Target, the GAF domain-containing protein from Paenibacillus: MPEIIGIAAEQLHRLRLDTHSDFVAVALPDSDQRIRFHYADGNDNDRYRHMIVRSGRGVAGVAILLDRMSRLEKGHPQFEKLRLECPVMLAEKLYAAVAIPVILPLNGRGVLLTGSRSFRTYTDHETELMLMTTEAISEWFRINEITEKK

Starting binder: MRRAAGLTDRQIVRAIRVLRERAFRELRAEGVGISDPDDAQPQDFEPDPDDPDYVVFTFLVFPDDSDEPQEQEYRWPVSAQ

Throughout this text, the structures and the effects on binding are computational inferences, not observations.

## Candidate 1: proline 42 to leucine

The replacement of proline 42 to leucine lies in the binder's first strand. Pro42 makes only light contact with the target's Leu84, Pro87 and Leu90. Predicted binding is improved, and leucine 42 is carried into the reference. Leu42 still only grazes Leu84 and Pro87, while the neighbouring binder residue Gln41 now packs against Pro87. Two salt bridges disappear, from Asp38 to the target's Lys93 and from Glu46 to its Arg57. The contacts do not clearly account for the gain, though a flexible nonpolar side chain plausibly suits this largely nonpolar patch.

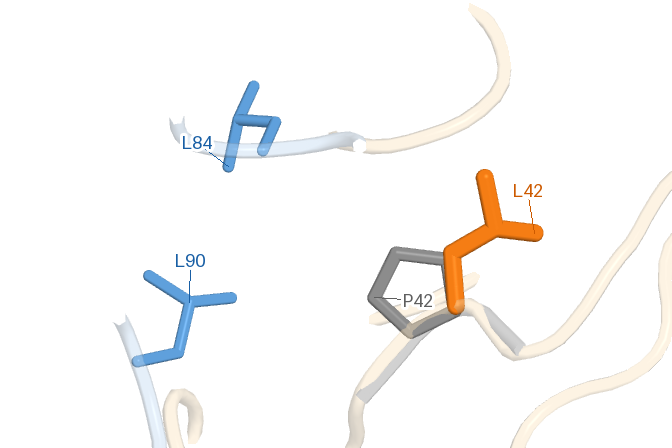
Proline 42 to leucine, with the old side chain in gray, the new one in orange and the target's Leu84 and Leu90 in blue. Throughout, dashed lines are the polar contacts of just the one model drawn; the text goes by what most predictions agree on, which may be fewer bonds.

## Candidate 2: glutamine 43 to glutamate, glutamate 68 to lysine

Gln43, in the first strand, uses its side chain to hydrogen-bond to the backbone of the target's His50, and it packs against Ile52. Glu68, in a loop, lightly touches His50. With both replaced, the modelled interface deteriorates greatly, and the reference stands. Glu43 keeps only slight contact with Ile52 and Arg54, Lys68 has no steady partner, and the binder's Glu46 loses its salt bridge with Arg54. The lost hydrogen bond probably contributes, but the two replacements cannot be separated.

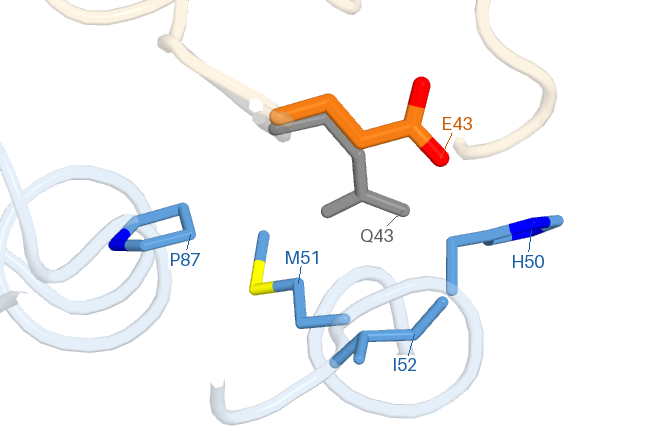
Glutamine 43 to glutamate, shown with the target's His50, Met51, Ile52 and Pro87.

## Candidate 3: glutamine 43 to tyrosine

Here glutamine 43 to tyrosine is tested alone, at the position that hydrogen-bonds to the His50 backbone and packs on Ile52 of the target. Predicted binding is essentially unchanged, and the reference keeps its glutamine. Tyr43 still packs against Ile52 but no longer makes the hydrogen bond. Its larger aromatic surface may compensate for that loss.

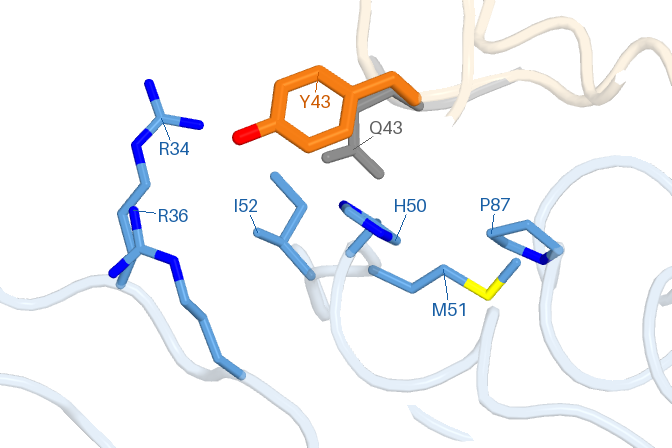
Glutamine 43 to tyrosine, shown with the target's Arg34, Arg36, His50, Met51, Ile52 and Pro87.

## Candidate 4: aspartate 67 to serine

Asp67 sits in a binder loop. Its side chain forms a salt bridge with the target's Arg47 and a hydrogen bond to the backbone of Asp46, whose like charge lies close by. It also packs on both residues, and its own backbone hydrogen-bonds to His50. The predicted effect of serine is negative, so aspartate 67 remains in the reference. Ser67 retains the packing and both hydrogen bonds, but not the salt bridge. Losing the attraction to Arg47 probably costs more than is gained by relieving the repulsion from Asp46.

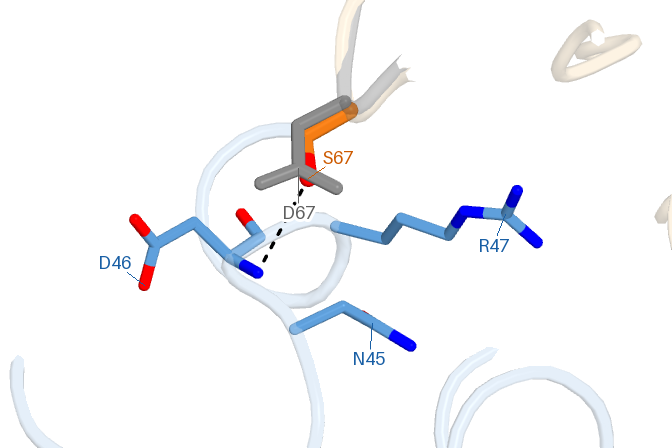
Aspartate 67 to serine, shown with the target's Asn45, Asp46 and Arg47.

## Candidate 5: glutamine 43 to aspartate, phenylalanine 45 to tyrosine, aspartate 65 to glycine

Two of these replacements are in the first strand. Gln43 contacts His50 and Ile52 as before, while Phe45 packs on the target's Arg57 and forms a backbone hydrogen bond to it. The third is in a loop, where Asp65 only skims Arg47. The candidate comes out ahead in the prediction, and all three replacements enter the reference. Asp43 now forms a salt bridge with Arg54 and a backbone hydrogen bond to the same residue. Tyr45 keeps the contacts with Arg57 and adds packing and a hydrogen bond to Glu85. Gly65 has no steady contact. Nearby, Ile12 now packs on Lys81 and Leu42 on Glu85, while Glu46 exchanges its salt bridge with Arg54 for one with Arg57. The added polar and charged pairings offer a likely reason, although the share of each replacement is unknown.

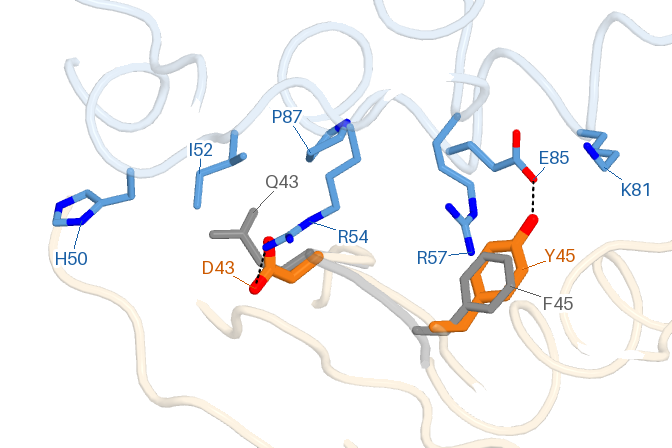
Phenylalanine 45 to tyrosine and glutamine 43 to aspartate, shown with the target's His50, Ile52, Arg54, Arg57, Lys81, Glu85 and Pro87.

## Candidate 6: aspartate 38 to alanine, glutamate 68 to isoleucine

Both positions are in binder loops and at the margin of the interface: Asp38 lightly touches the target's Leu90, and Glu68 lightly touches His50. The pair is predicted to destabilize the complex, and the reference is retained. Ala38 has no steady contact, whereas Ile68 still grazes His50. Such small changes in contact do not explain the result. The loss of two negative charges beside a target surface rich in arginine and lysine may play a part.

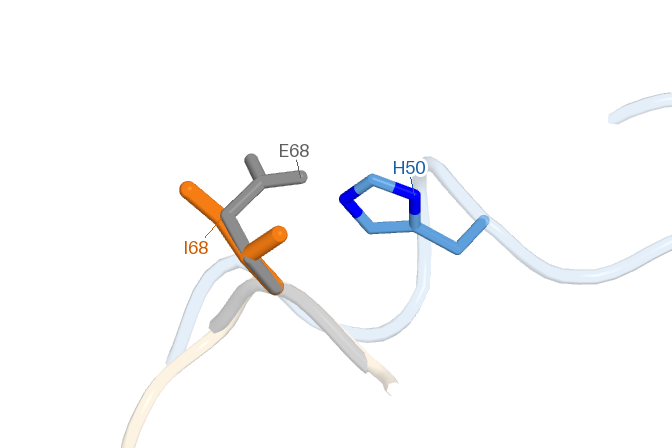
Glutamate 68 to isoleucine, shown with the target's His50.

## Candidate 7: valine 13 to arginine, aspartate 43 to phenylalanine

Val13, in the binder's helix, packs on the target's Glu80 and Lys81. Asp43 supplies the salt bridge and backbone hydrogen bond to Arg54. Once both are replaced, predicted binding is strongly reduced, and neither is kept. Arg13 packs only on Lys81, and Phe43 packs on Ile52 without either bond to Arg54. Glu46 also loses its salt bridge with Arg57. An arginine beside Lys81 and the loss of a negative charge beside Arg54 are both plausible causes, which this candidate does not separate.

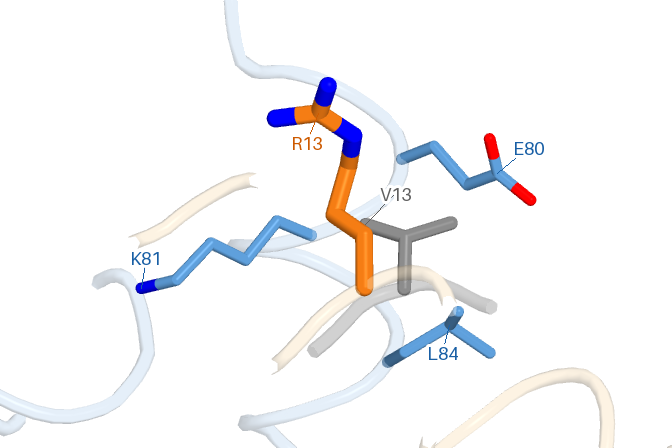
Valine 13 to arginine, shown with the target's Glu80, Lys81 and Leu84.

## Candidate 8: isoleucine 12 to threonine

Ile12 lies one residue earlier in the helix and packs on the target's Lys81. Replacing it with threonine leaves the prediction about where it was, so isoleucine stays in the reference. Thr12 also packs on Lys81, and Gln41 regains its packing on Pro87. The smaller side chain apparently preserves enough of the contact for the exchange to be neutral.

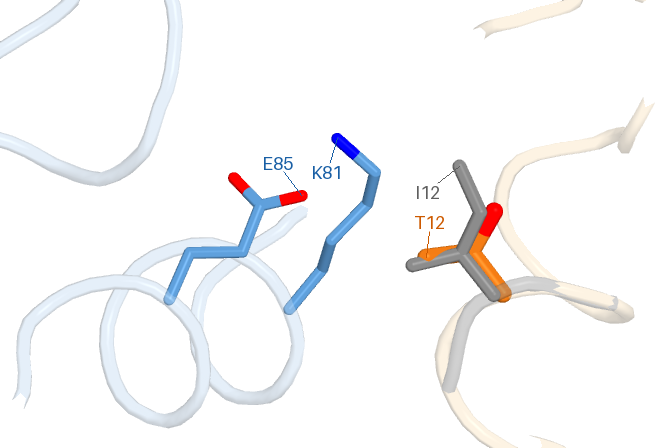
Isoleucine 12 to threonine, shown with the target's Lys81 and Glu85.

## Candidate 9: glutamate 46 to leucine, phenylalanine 62 to histidine

Glu46, in the first strand, forms a salt bridge with the target's Arg57. Phe62, in a loop, packs on Arg47 and Met51. This candidate falls far behind in the prediction, and the reference is unchanged. The model does not settle on a reliable placement of the binder, so no new contacts can be read from it. Removing a negative charge that faces Arg57 and shrinking an aromatic surface could both weaken the interface, but their effects are not isolated.

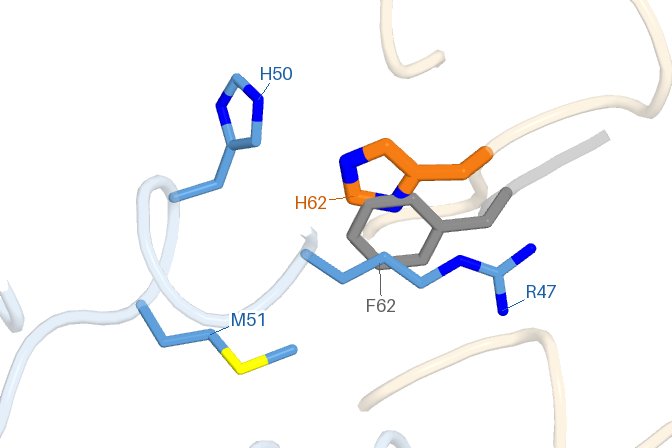
Phenylalanine 62 to histidine, laid onto the pose of the earlier design, with the target's Arg47, His50 and Met51.

## Candidate 10: aspartate 44 to proline, glutamate 68 to glutamine

Asp44, in the first strand, packs on the target's Arg54 and forms a salt bridge with it. Glu68 again makes only light contact with His50. The two replacements together are predicted to destabilize the complex severely, and both are dropped. Pro44 packs on Arg54 and Arg57 but cannot form a salt bridge. Asp43 loses its backbone hydrogen bond to Arg54, and Glu46 its salt bridge with Arg57. Gln68 touches His50 much as glutamate did, so the loss of charge at position 44 is the likelier cause, though this is not tested separately.

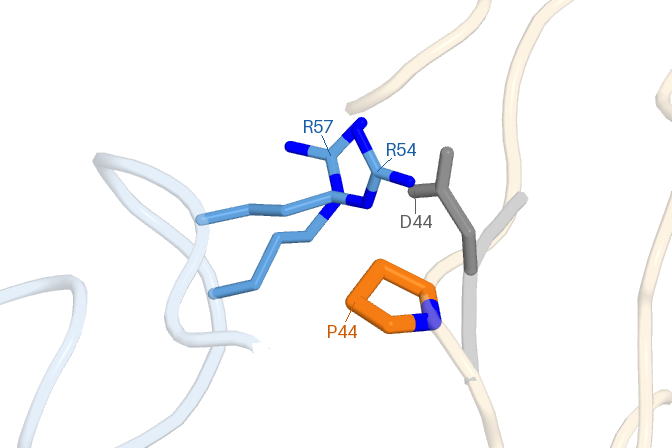
Aspartate 44 to proline, shown with the target's Arg54 and Arg57.

## Candidate 11: glutamine 41 to asparagine, aspartate 43 to phenylalanine, serine 79 to aspartate

Gln41 packs on the target's Leu90 and Ala91, Asp43 binds Arg54 as described, and Ser79, in a loop, has no steady contact. The modelled interface deteriorates, and the reference keeps all three original residues. Asn41 packs on Pro87 instead, Phe43 packs on Ile52, and Asp79 remains without a partner. Tyr45 loses its packing on Glu85, while Glu46 shifts its salt bridge from Arg57 to Arg54. The shorter side chain at 41 and the missing charge at 43 may both matter.

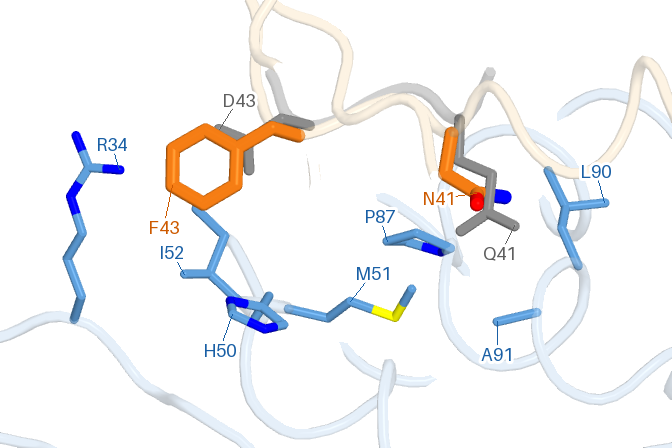
Glutamine 41 to asparagine and aspartate 43 to phenylalanine, shown with the target's Arg34, His50, Met51, Ile52, Pro87, Leu90 and Ala91.

## Candidate 12: aspartate 39 to threonine, tyrosine 45 to tryptophan, aspartate 67 to tryptophan

Asp39 and Asp67, both in loops, each form a salt bridge with the target's Arg47, and Asp67 also hydrogen-bonds to the Asp46 backbone. Tyr45 contacts Arg57 and Glu85. For this triple replacement the predicted effect is strongly negative, and the reference stays as it was. Thr39 merely packs on Arg47. Trp45 keeps Arg57 but loses Glu85. Trp67 packs on Asp46 and His50 and keeps its backbone hydrogen bond to His50. Contacts from the helix to Lys81 also weaken. Losing two negative charges near Arg47 is a probable contributor.

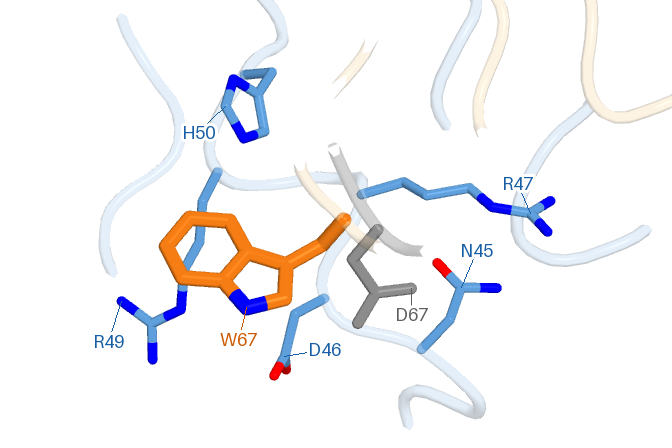
Aspartate 67 to tryptophan, shown with the target's Asn45, Asp46, Arg47, Arg49 and His50.

## Candidate 13: isoleucine 16 to leucine, tyrosine 45 to phenylalanine

Ile16, in the helix, packs on the target's Leu84, and Tyr45 packs on Arg57 and Glu85 while hydrogen-bonding to both. The candidate comes out behind in the prediction and is not adopted. Leu16 still packs on Leu84. Phe45 keeps its contacts with Arg57 but loses those with Glu85, which makes the missing hydroxyl group the likelier reason.

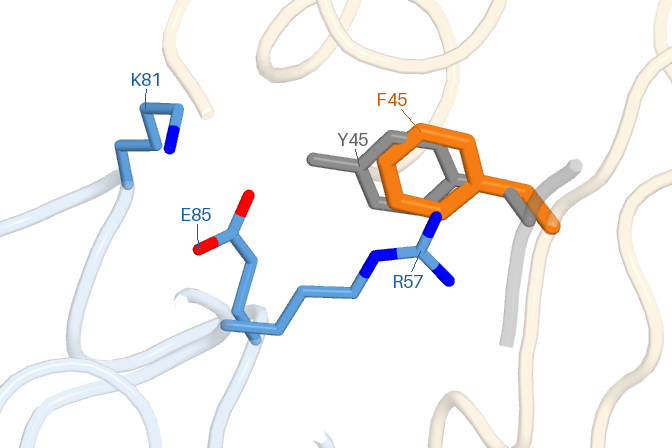
Tyrosine 45 to phenylalanine, shown with the target's Arg57, Lys81 and Glu85.

## Candidate 14: valine 13 to serine, aspartate 43 to tyrosine, tyrosine 45 to phenylalanine

These positions contact, in turn, the target's Glu80 and Lys81, its Arg54, and its Arg57 and Glu85. Replacing all three reduces predicted binding by a wide margin, and the reference is kept. Ser13 only grazes Lys81, Tyr43 packs on Ile52 without bonding to Arg54, and Phe45 loses Glu85. Asp9 and Ile12 also lose contacts with Lys81. Less nonpolar surface on the helix and fewer polar pairings in the strand together offer a reasonable explanation.

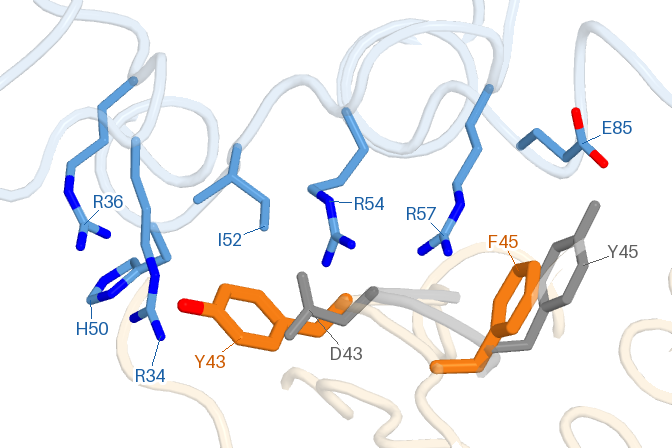
Tyrosine 45 to phenylalanine and aspartate 43 to tyrosine, shown with the target's Arg34, Arg36, His50, Ile52, Arg54, Arg57 and Glu85.

## Candidate 15: tyrosine 45 to proline

Tyrosine 45 to proline is a single replacement at the strand position that contacts Arg57 and Glu85 of the target. It is predicted to destabilize the complex by a large margin, and tyrosine remains. Pro45 has no steady contact, and the whole binder shifts in its modelled pose. Ile12, Val13 and Leu42 lose packing, while a new salt bridge from Asp9 to Arg57 does not make up the difference. Proline has neither the aromatic ring nor the hydroxyl group, and it lacks the backbone N–H of other residues.

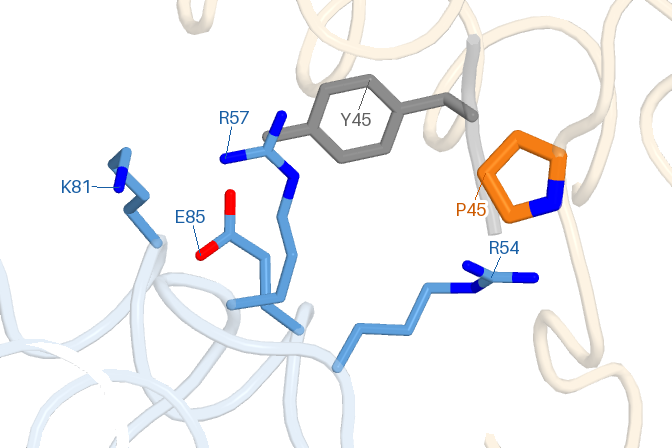
Tyrosine 45 to proline, shown with the target's Arg54, Arg57, Lys81 and Glu85.

## Candidate 16: arginine 20 to glutamine, phenylalanine 62 to tryptophan

Arg20, in the helix, lightly touches the target's Leu84 and Leu90. Phe62, in its loop, packs on Arg47 and Met51. With these two replacements the modelled interface improves, and both join the reference. Gln20 touches the same leucines as lightly as before. Trp62 packs on Arg47 and His50, and additional packing appears from Arg17 to Leu84, Gln41 to Pro87 and Leu60 to His50. The binder's loop does lose hydrogen bonds from Ser66 and Asp67. The larger aromatic side chain is a plausible source of the gain, although glutamine 20 may contribute.

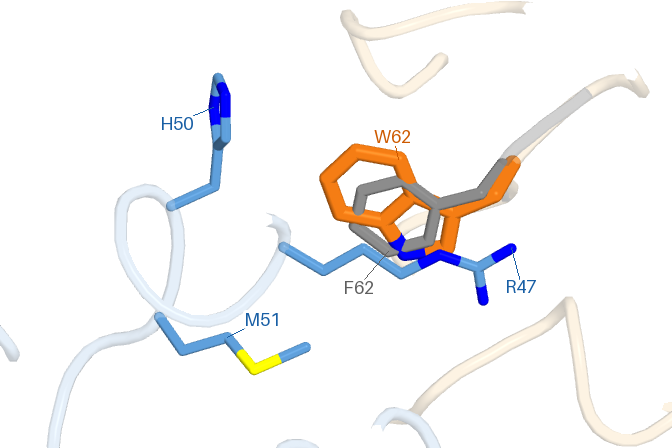
Phenylalanine 62 to tryptophan, shown with the target's Arg47, His50 and Met51.

## Candidate 17: aspartate 43 to threonine, tyrosine 45 to phenylalanine

Asp43 holds the target's Arg54 through a salt bridge and a backbone hydrogen bond, and Tyr45 contacts Arg57 and Glu85. Replacing both places the candidate far behind the reference in the prediction, and neither is carried forward. Thr43 only grazes Arg54, and Phe45 keeps Arg57 but not Glu85. Ile12 and Leu42 also lose their packing on Lys81 and Glu85. The loss of charge at 43 and of the hydroxyl group at 45 are both likely contributors.

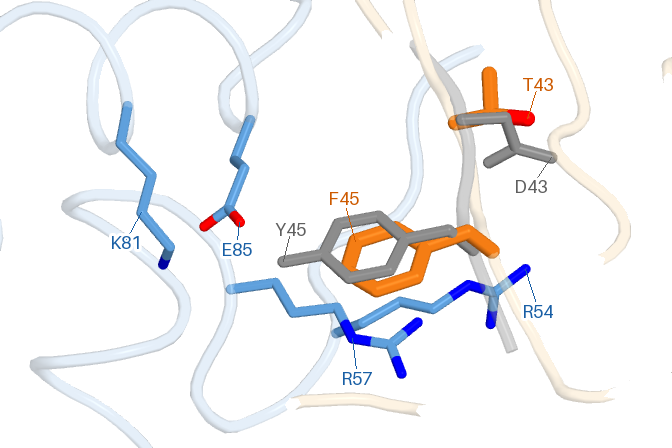
Tyrosine 45 to phenylalanine and aspartate 43 to threonine, shown with the target's Arg54, Arg57, Lys81 and Glu85.

## The selected design

The best design overall is the reference established by candidate 16. It carries glutamine 20, leucine 42, aspartate 43, tyrosine 45, glycine 65 and tryptophan 62, and its predicted binding is far better than that of the starting binder.

Final binder: MRRAAGLTDRQIVRAIRVLQERAFRELRAEGVGISDPDDAQLDDYEPDPDDPDYVVFTFLVWPDGSDEPQEQEYRWPVSAQ

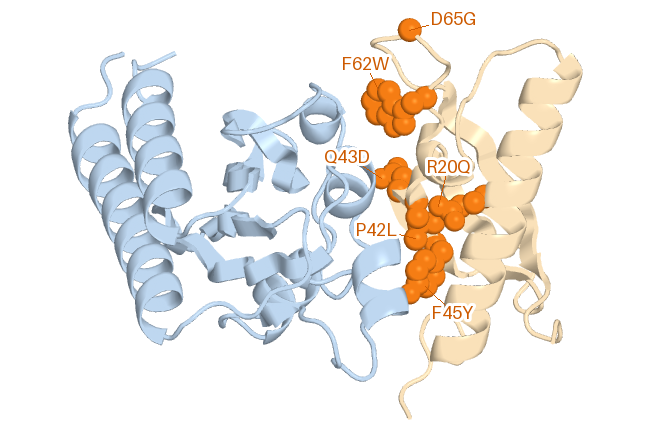
The whole final complex, with the target in pale blue, the binder in pale orange and the side chains that differ from the start as orange spheres.

## What this target favors in a binder

The predictions favor a first strand that places negative charge against the target's Arg54 and Arg57. Aspartate at 43 suits this role: glutamate, phenylalanine, tyrosine and threonine there all appear in candidates that fall behind, although only tyrosine was tested alone, as a neutral exchange for the original glutamine. Asp44 and Glu46 probably support the same charge pairing, but each was replaced only alongside another residue.

Position 45 calls for an aromatic ring with a hydroxyl group, able to engage both Arg57 and Glu85. Proline there is clearly disfavored on its own, while the evidence against phenylalanine and tryptophan comes from combinations. Leucine at 42 is favored by itself.

On the helix, Val13 and Ile16 offer nonpolar packing near Lys81 and Leu84. Arginine or serine at 13 is best avoided, with the caution that neither was isolated, whereas position 12 tolerates threonine. In the loops, a large aromatic residue at 62 suits Arg47 and His50, and acidic residues at 39 and 67 suit Arg47. Of these, only the loss of charge at 67 was tested alone, and that was before tryptophan 62 was introduced.

In general, the predictions advise against giving up acidic side chains that face the target's arginines, even when the replacement adds nonpolar contact.